Shaping a minibinder against a Paraglaciecola STAS domain protein

The starting design is a helical minibinder of 92 residues that lays its first and third helices against a STAS domain-containing protein from Paraglaciecola. All structures and binding effects described here are computed, and none has been measured.

Target sequence: MQYEISVNDTCVSVIFEGNLRAIDLIFMYRDPHYREAILGKNVLFLDFSNVTGSELTAEDTQGLLLMSKLDPQKAKNMQLVILVNPGRANNISKLCENIFSDSSWHVNVCESKEAALKLL

Starting design: MKEKEKKLSEEDEESEEKFSELVDAIFDALPALAQGKDVNADKFLRALGEMTKEQREILLEILYVLAIMFGRHGYKSAEEFLRELIEELEKQ

Modelled complex:
Amino acid sequence: MQYEISVNDTCVSVIFEGNLRAIDLIFMYRDPHYREAILGKNVLFLDFSNVTGSELTAEDTQGLLLMSKLDPQKAKNMQLVILVNPGRANNISKLCENIFSDSSWHVNVCESKEAALKLL
Amino acid sequence: MKEKEKKLSEEDEESEEKFSELVDAIFDALPALAQGKDVNADKFLRALGEMTKEQREILLEILYVLAIMFGRHGYKSAEEFLRELIEELEKQ
């Protein structure tokens, strides 16, 4: 599992590749590059279009949710744009919505890169 | 009576700040340990002594879940760190 972080004035983009484990989201979430980059941004873009599989257990999901809930520096008033492949049986988008967003966020799930890029 | 209420509010605010700092530090330690970096547990163990009963219960819940997760994925140093904190909390 690999991810790449890129940053512009308004957006943090994270592109995932390979087999997604829940613990990989912890590593991304606590990556100092991510933590510094998200400050002062309006949009978080999560690109799962190159993800080939996922290993998400209920216990791993619980750990992620608790970390997100207890994060003292969680970003507020963001837009979350999630790019997934059409017809994914595991709904990565619902997991990320629950982990990264709260009531102050606006969430958009896209099934094409063209649709996602129009929201950035 | 109002003086006591104000003082309790200030102590609650300080306690919540200490809790937030500890939680953030624990969460930063996990990827560092997963990368093979050394993390000294002593400062974490001392900070646990300043947590309220309610805060200790919250920490135990998340630390148990994270210890299982990191252990299952083979991150032994992170698991050992988390279990050391759990053991300290269970003594209190």

The binder's third helix follows a mostly hydrophobic stretch of the target, with Ile62 against Leu66, Met67 and Leu70, and Phe70 against Ile23, Ile26 and Phe27. From the first helix, the binder's own Phe27 meets target Arg30, Met67 and Leu70. Salt bridges join binder Asp24 and Asp28 to target Arg30, and binder Arg72 to target Asp60. Each replacement is made in the binder and judged against the baseline, the best design so far.

V65F improves predicted binding. In the third helix, valine reaches only target Gln62, whereas phenylalanine lies against Ile26, Asp60 and Gly63. Glycine has no side chain, so it plausibly leaves room for a ring to settle close to the target helix. This design becomes the baseline.

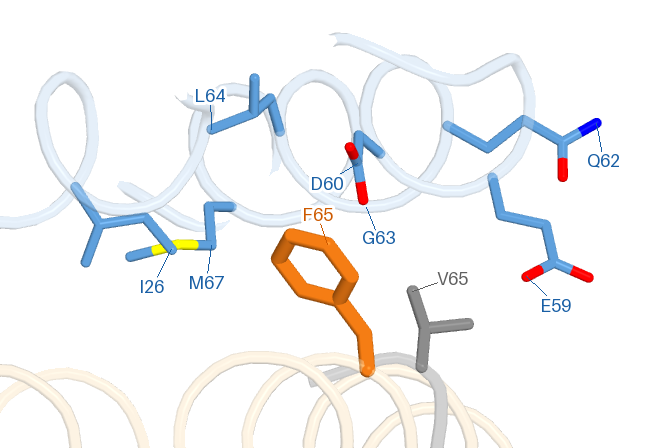
V65F, with the old side chain in gray, the new one in orange and target residues, including Ile26, Asp60, Gln62 and Gly63, in blue. Here and below, any dashes link polar atoms that lie close in one sampled model; the text goes by what most predictions agree on, which may be fewer bonds.

With A34I+E61N+M69I, predicted binding is essentially unchanged. Ile34 meets target Phe27 as alanine did, Asn61 only grazes target Leu66, and Ile69 keeps target Ala22 and Ile23 while trading Asp60 for Ile26. Gains and losses may cancel, and the baseline stands.

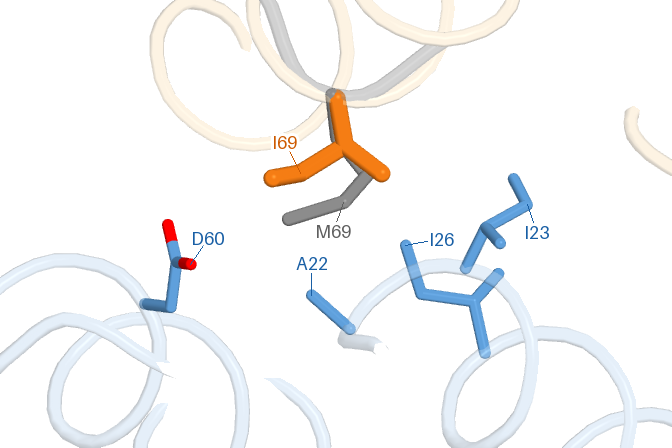
M69I beside target Ala22, Ile23, Ile26 and Asp60.

D38N ranks about level with the baseline. Neither side chain at this loop position makes a lasting contact with the target, so the lost charge probably matters little. Aspartate stays.

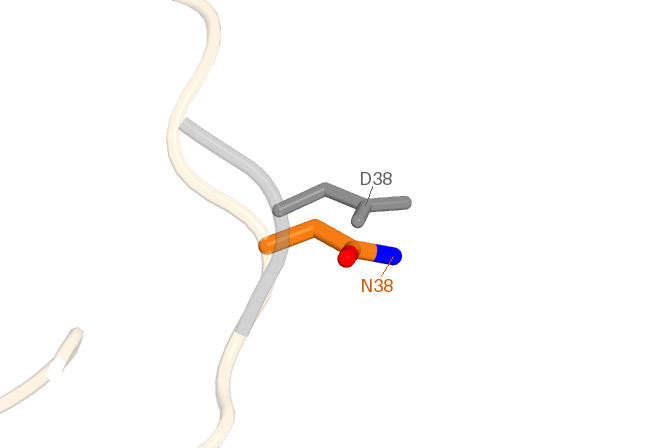
D38N, with no target residue near enough to be drawn.

F27W+E61F+I62M is a far poorer predicted binder and is set aside. Trp27 gains target Ile26 but gives up Leu70, Phe61 scarcely reaches Leu66, and Met62 retains only Leu70 of isoleucine's partners. Binder Phe65 also loses target Ile26 and Asp60. The hydrophobic surfaces seem to fit less well, though no single replacement can be blamed.

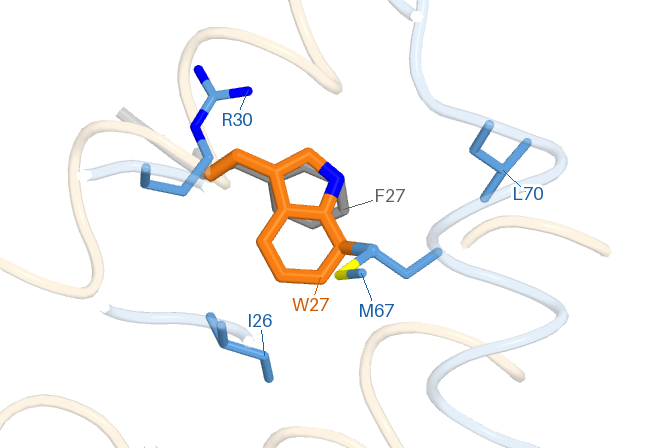
F27W among target Ile26, Arg30, Met67 and Leu70.

F27V is predicted to impair binding. Valine still touches target Arg30 and Met67 but falls short of Leu70, which binder Ile58 also loses. A short side chain probably underfills this space between the first helix and the target, and phenylalanine is retained.

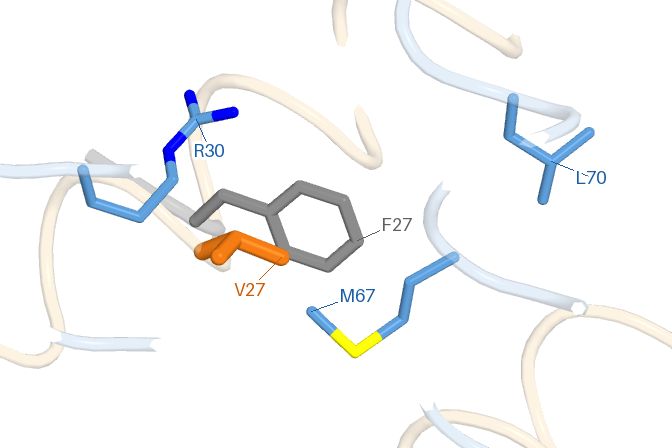
F27V with target Arg30, Met67 and Leu70.

R72N ranks lower than the baseline. Arginine reaches from the third helix to form a salt bridge with target Asp60, while the shorter, neutral asparagine finds no stable partner. Losing that charge pair is the likely cost, so arginine stays.

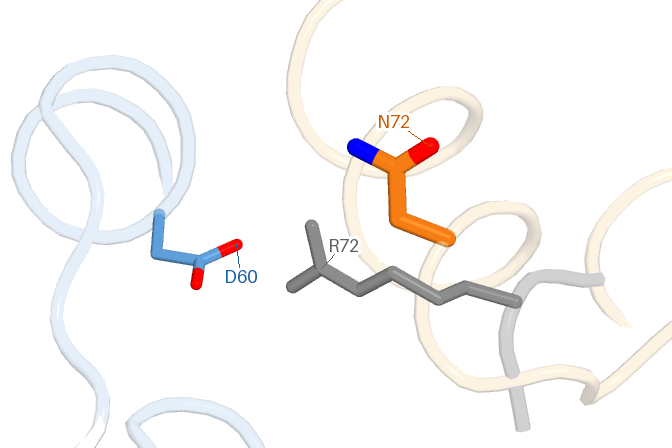
R72N near target Asp60.

I62F is predicted to bind worse and is dropped. Phenylalanine touches the same target residues as isoleucine, Leu66, Met67 and Leu70, so these contacts do not explain the result. The ring may be too bulky for an already snug site.

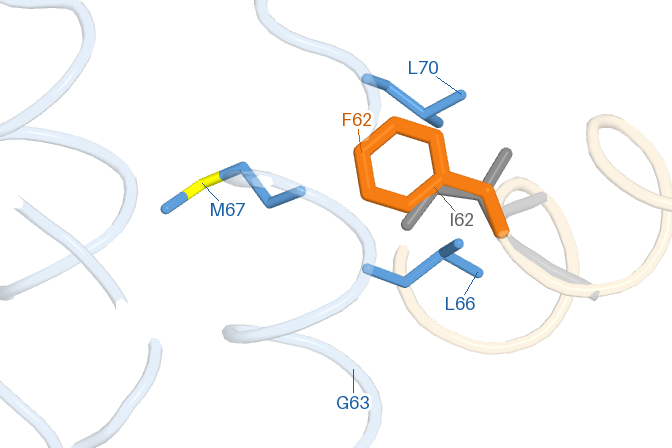
I62F against target Gly63, Leu66, Met67 and Leu70.

For F27D+I62F+M69I, predicted binding is greatly reduced. Asp27 forms a salt bridge with target Arg30 but abandons Met67 and Leu70, and binder Asp28 loses its own bridge to that arginine. Phe62 keeps isoleucine's partners, and Ile69 rests on target Ile23 and Ile26. Since I62F is unfavorable alone, the aspartate cannot take all the blame, although a charge seems a poor substitute for hydrophobic contact here. None is kept.

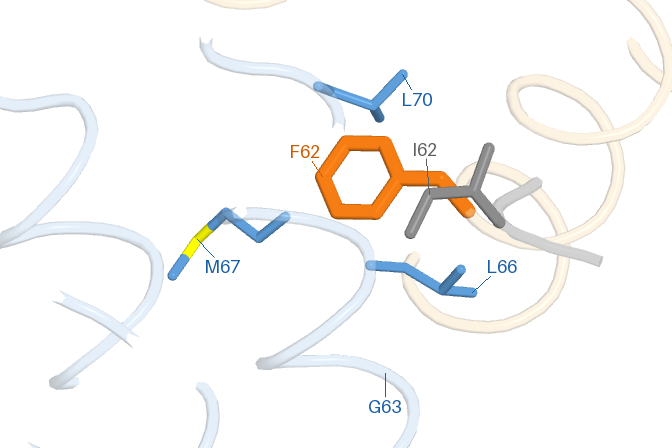
I62F, one of this design's replacements, with target Gly63, Leu66, Met67 and Leu70.

E3F+S20L+P31M is a better predicted binder. All three positions lie in the first helix. Leu20 adds target Leu70 to the Pro72 contact that serine made. Met31 lies against target Phe27 and Arg30, where the baseline's proline only brushes Arg30, and removing proline may also steady the helix. Phe3, like the glutamate before it, has no persistent target contact. Broader hydrophobic coverage from positions 20 and 31 is a reasonable explanation, but neither is tested alone. All three replacements enter the baseline.

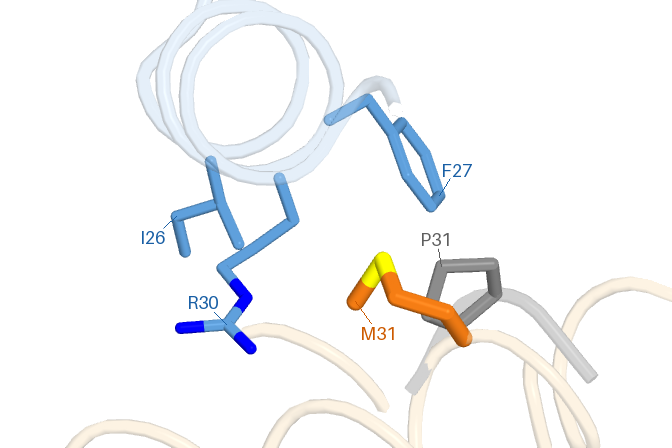
P31M beside target Ile26, Phe27 and Arg30.

G49K leaves predicted binding about the same. This position in the second helix engages the target with neither glycine nor lysine, and the replacement is not adopted.

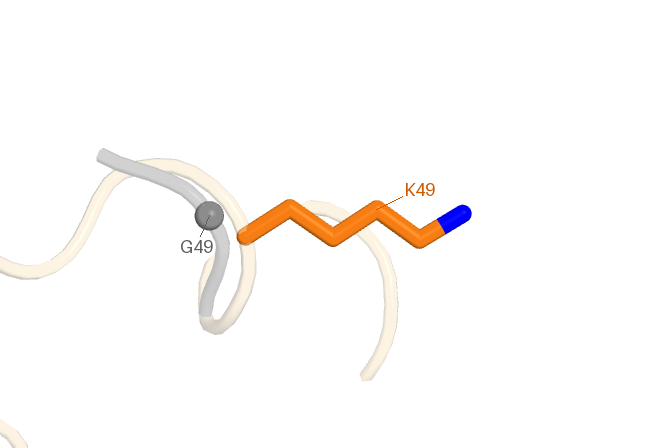
G49K, with no target residue within drawing range.

H73E makes little difference to predicted binding. At the end of the third helix, glutamate keeps histidine's contacts with target Arg21 and Ile23 and adds a salt bridge to Arg21. Such a pair may barely repay the cost of stripping water from both charges. Histidine remains.

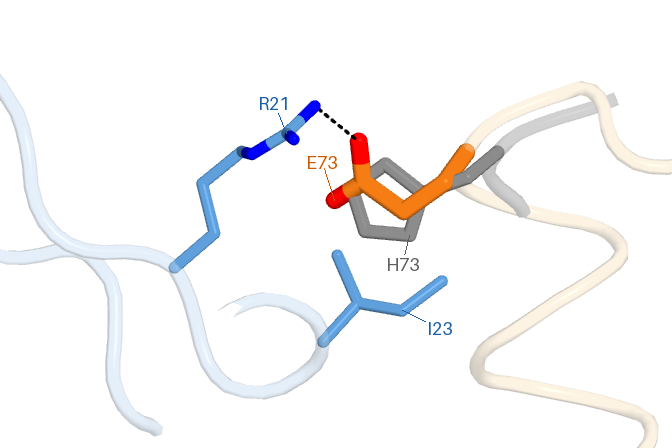
H73E next to target Arg21 and Ile23.

V23E+A34P+Y75W ranks far lower, and the binder shifts on the target. Val23 touched target Leu70, whereas Glu23 only skims Arg30 and Met67. Pro34 loses alanine's contact with target Phe27, while Trp75, in a loop, keeps tyrosine's partners, Ile23 and Phe27. A charge at a hydrophobic contact and a proline in the first helix are both plausible causes. The baseline is retained.

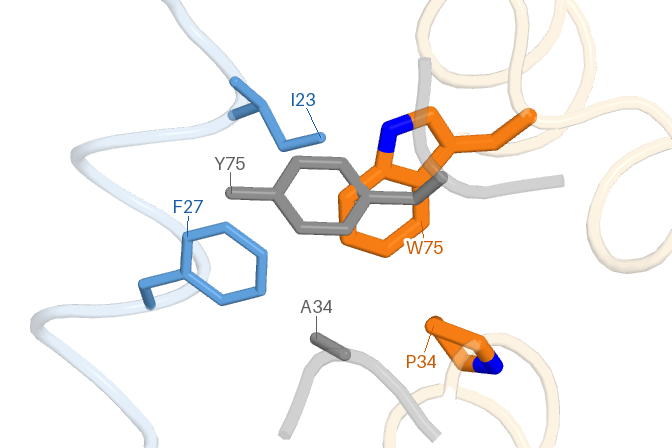
Y75W and A34P with target Ile23 and Phe27.

R72F reduces predicted binding and is discarded. The salt bridge to target Asp60 disappears, and the ring gains no lasting contact in return. With both a small polar and a large aromatic residue falling short, the position appears to need arginine's charge and reach.

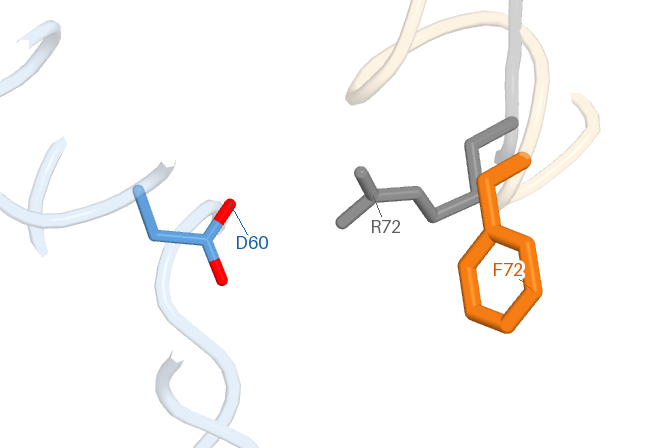
R72F near target Asp60.

L20M+I58L+E61D is predicted to bind much worse. Met20 keeps target Leu70 but loses Pro72, Leu58 meets Leu70 as isoleucine did, and Asp61 hardly reaches Leu66. Binder Phe65 trades target Ile26 for Met67, and Asp24 gains a salt bridge with target Arg35. These modest changes do not readily explain so large a loss, and none is carried forward.

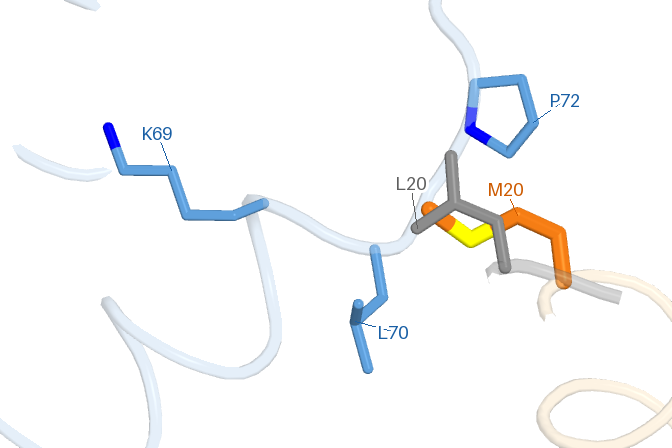
L20M beside target Lys69, Leu70 and Pro72.

With F27L+M69V+R83K, predicted binding holds roughly steady. Leu27 preserves the contacts with target Arg30 and Met67, Val69 preserves those with Ala22 and Ile23, and position 83 in the fourth helix stays clear of the target. Leucine, longer than valine, may fill position 27 adequately, at least in this combination. The baseline does not change.

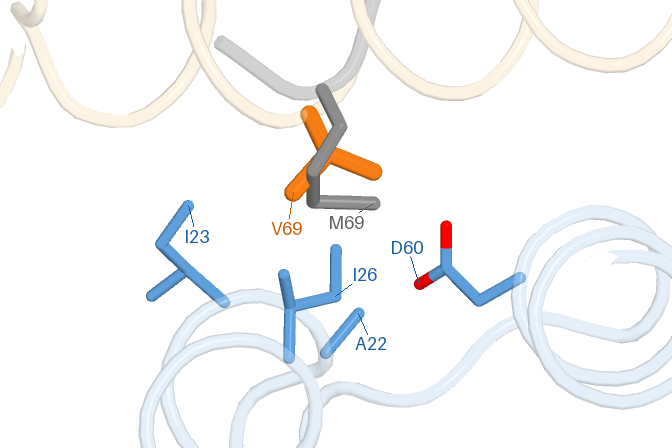
M69V with target Ala22, Ile23, Ile26 and Asp60.

M31K+F65I+Y75F is predicted to impair binding severely. Ile65 touches target Glu59 and Gln62 instead of the ring's partners, Ile26, Asp60, Gly63 and Leu64, recalling the original valine. Lys31 keeps target Phe27 and Arg30 but brings a positive charge near that arginine, and Phe75 retains tyrosine's contacts. The earlier gain from V65F suggests that losing the ring contributes, though its share is uncertain. This design is also set aside.

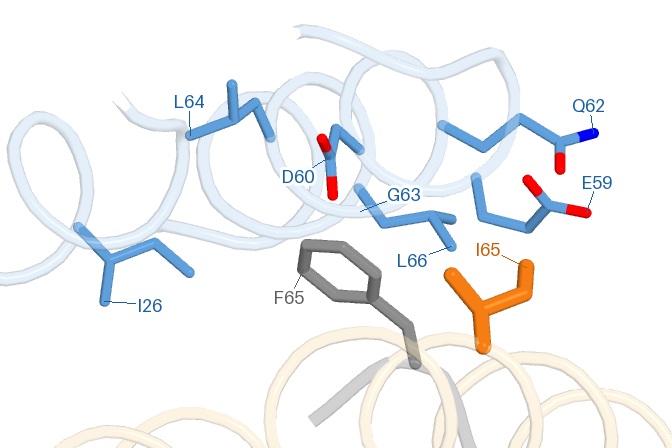
F65I among target Ile26, Glu59, Asp60, Gln62, Gly63 and Leu64.

The best design overall carries E3F+S20L+P31M+V65F. It is a far better predicted binder than the start, and its interface is modelled with confidence.

Final design: MKFKEKKLSEEDEESEEKFLELVDAIFDALMALAQGKDVNADKFLRALGEMTKEQREILLEILYFLAIMFGRHGYKSAEEFLRELIEELEKQ

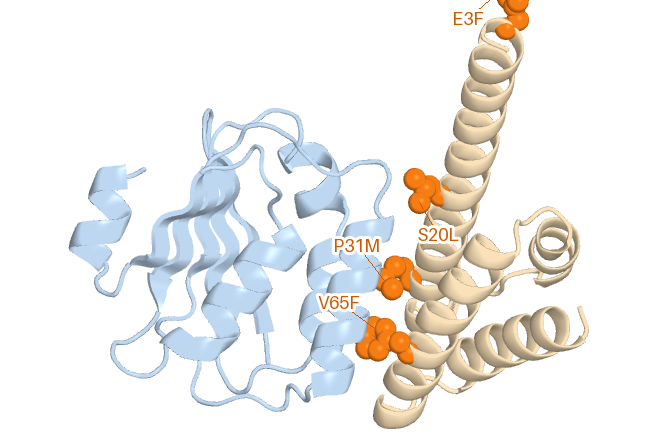
The final complex, with the target in pale blue, the binder in pale orange and side chains that differ from the start as orange spheres.

Against this target, the predictions favor well-fitted hydrophobic contact flanked by salt bridges. The clearest preferences in the binder are phenylalanine at 65, over target Ile26 and Gly63; isoleucine rather than phenylalanine at 62, against Leu66, Met67 and Leu70; a sizeable hydrophobe at 27, phenylalanine or perhaps leucine, against Arg30 and Met67; and arginine at 72, facing Asp60. Leu20 and Met31 extend the interface and are favored as part of a group. Binder Phe70 and Tyr75 cover target Ile23 and Phe27, and Asp24 and Asp28 pair with Arg30, though none is probed singly. Positions 69 and 73 appear more tolerant.

The predictions disfavor shrinking positions 27 or 65 to valine or removing the charge at 72 and, less certainly, placing charges at 23, 27 or 31 or proline at 34. They offer no clear reward for a salt bridge to target Arg21, or for the single replacements tried away from the interface.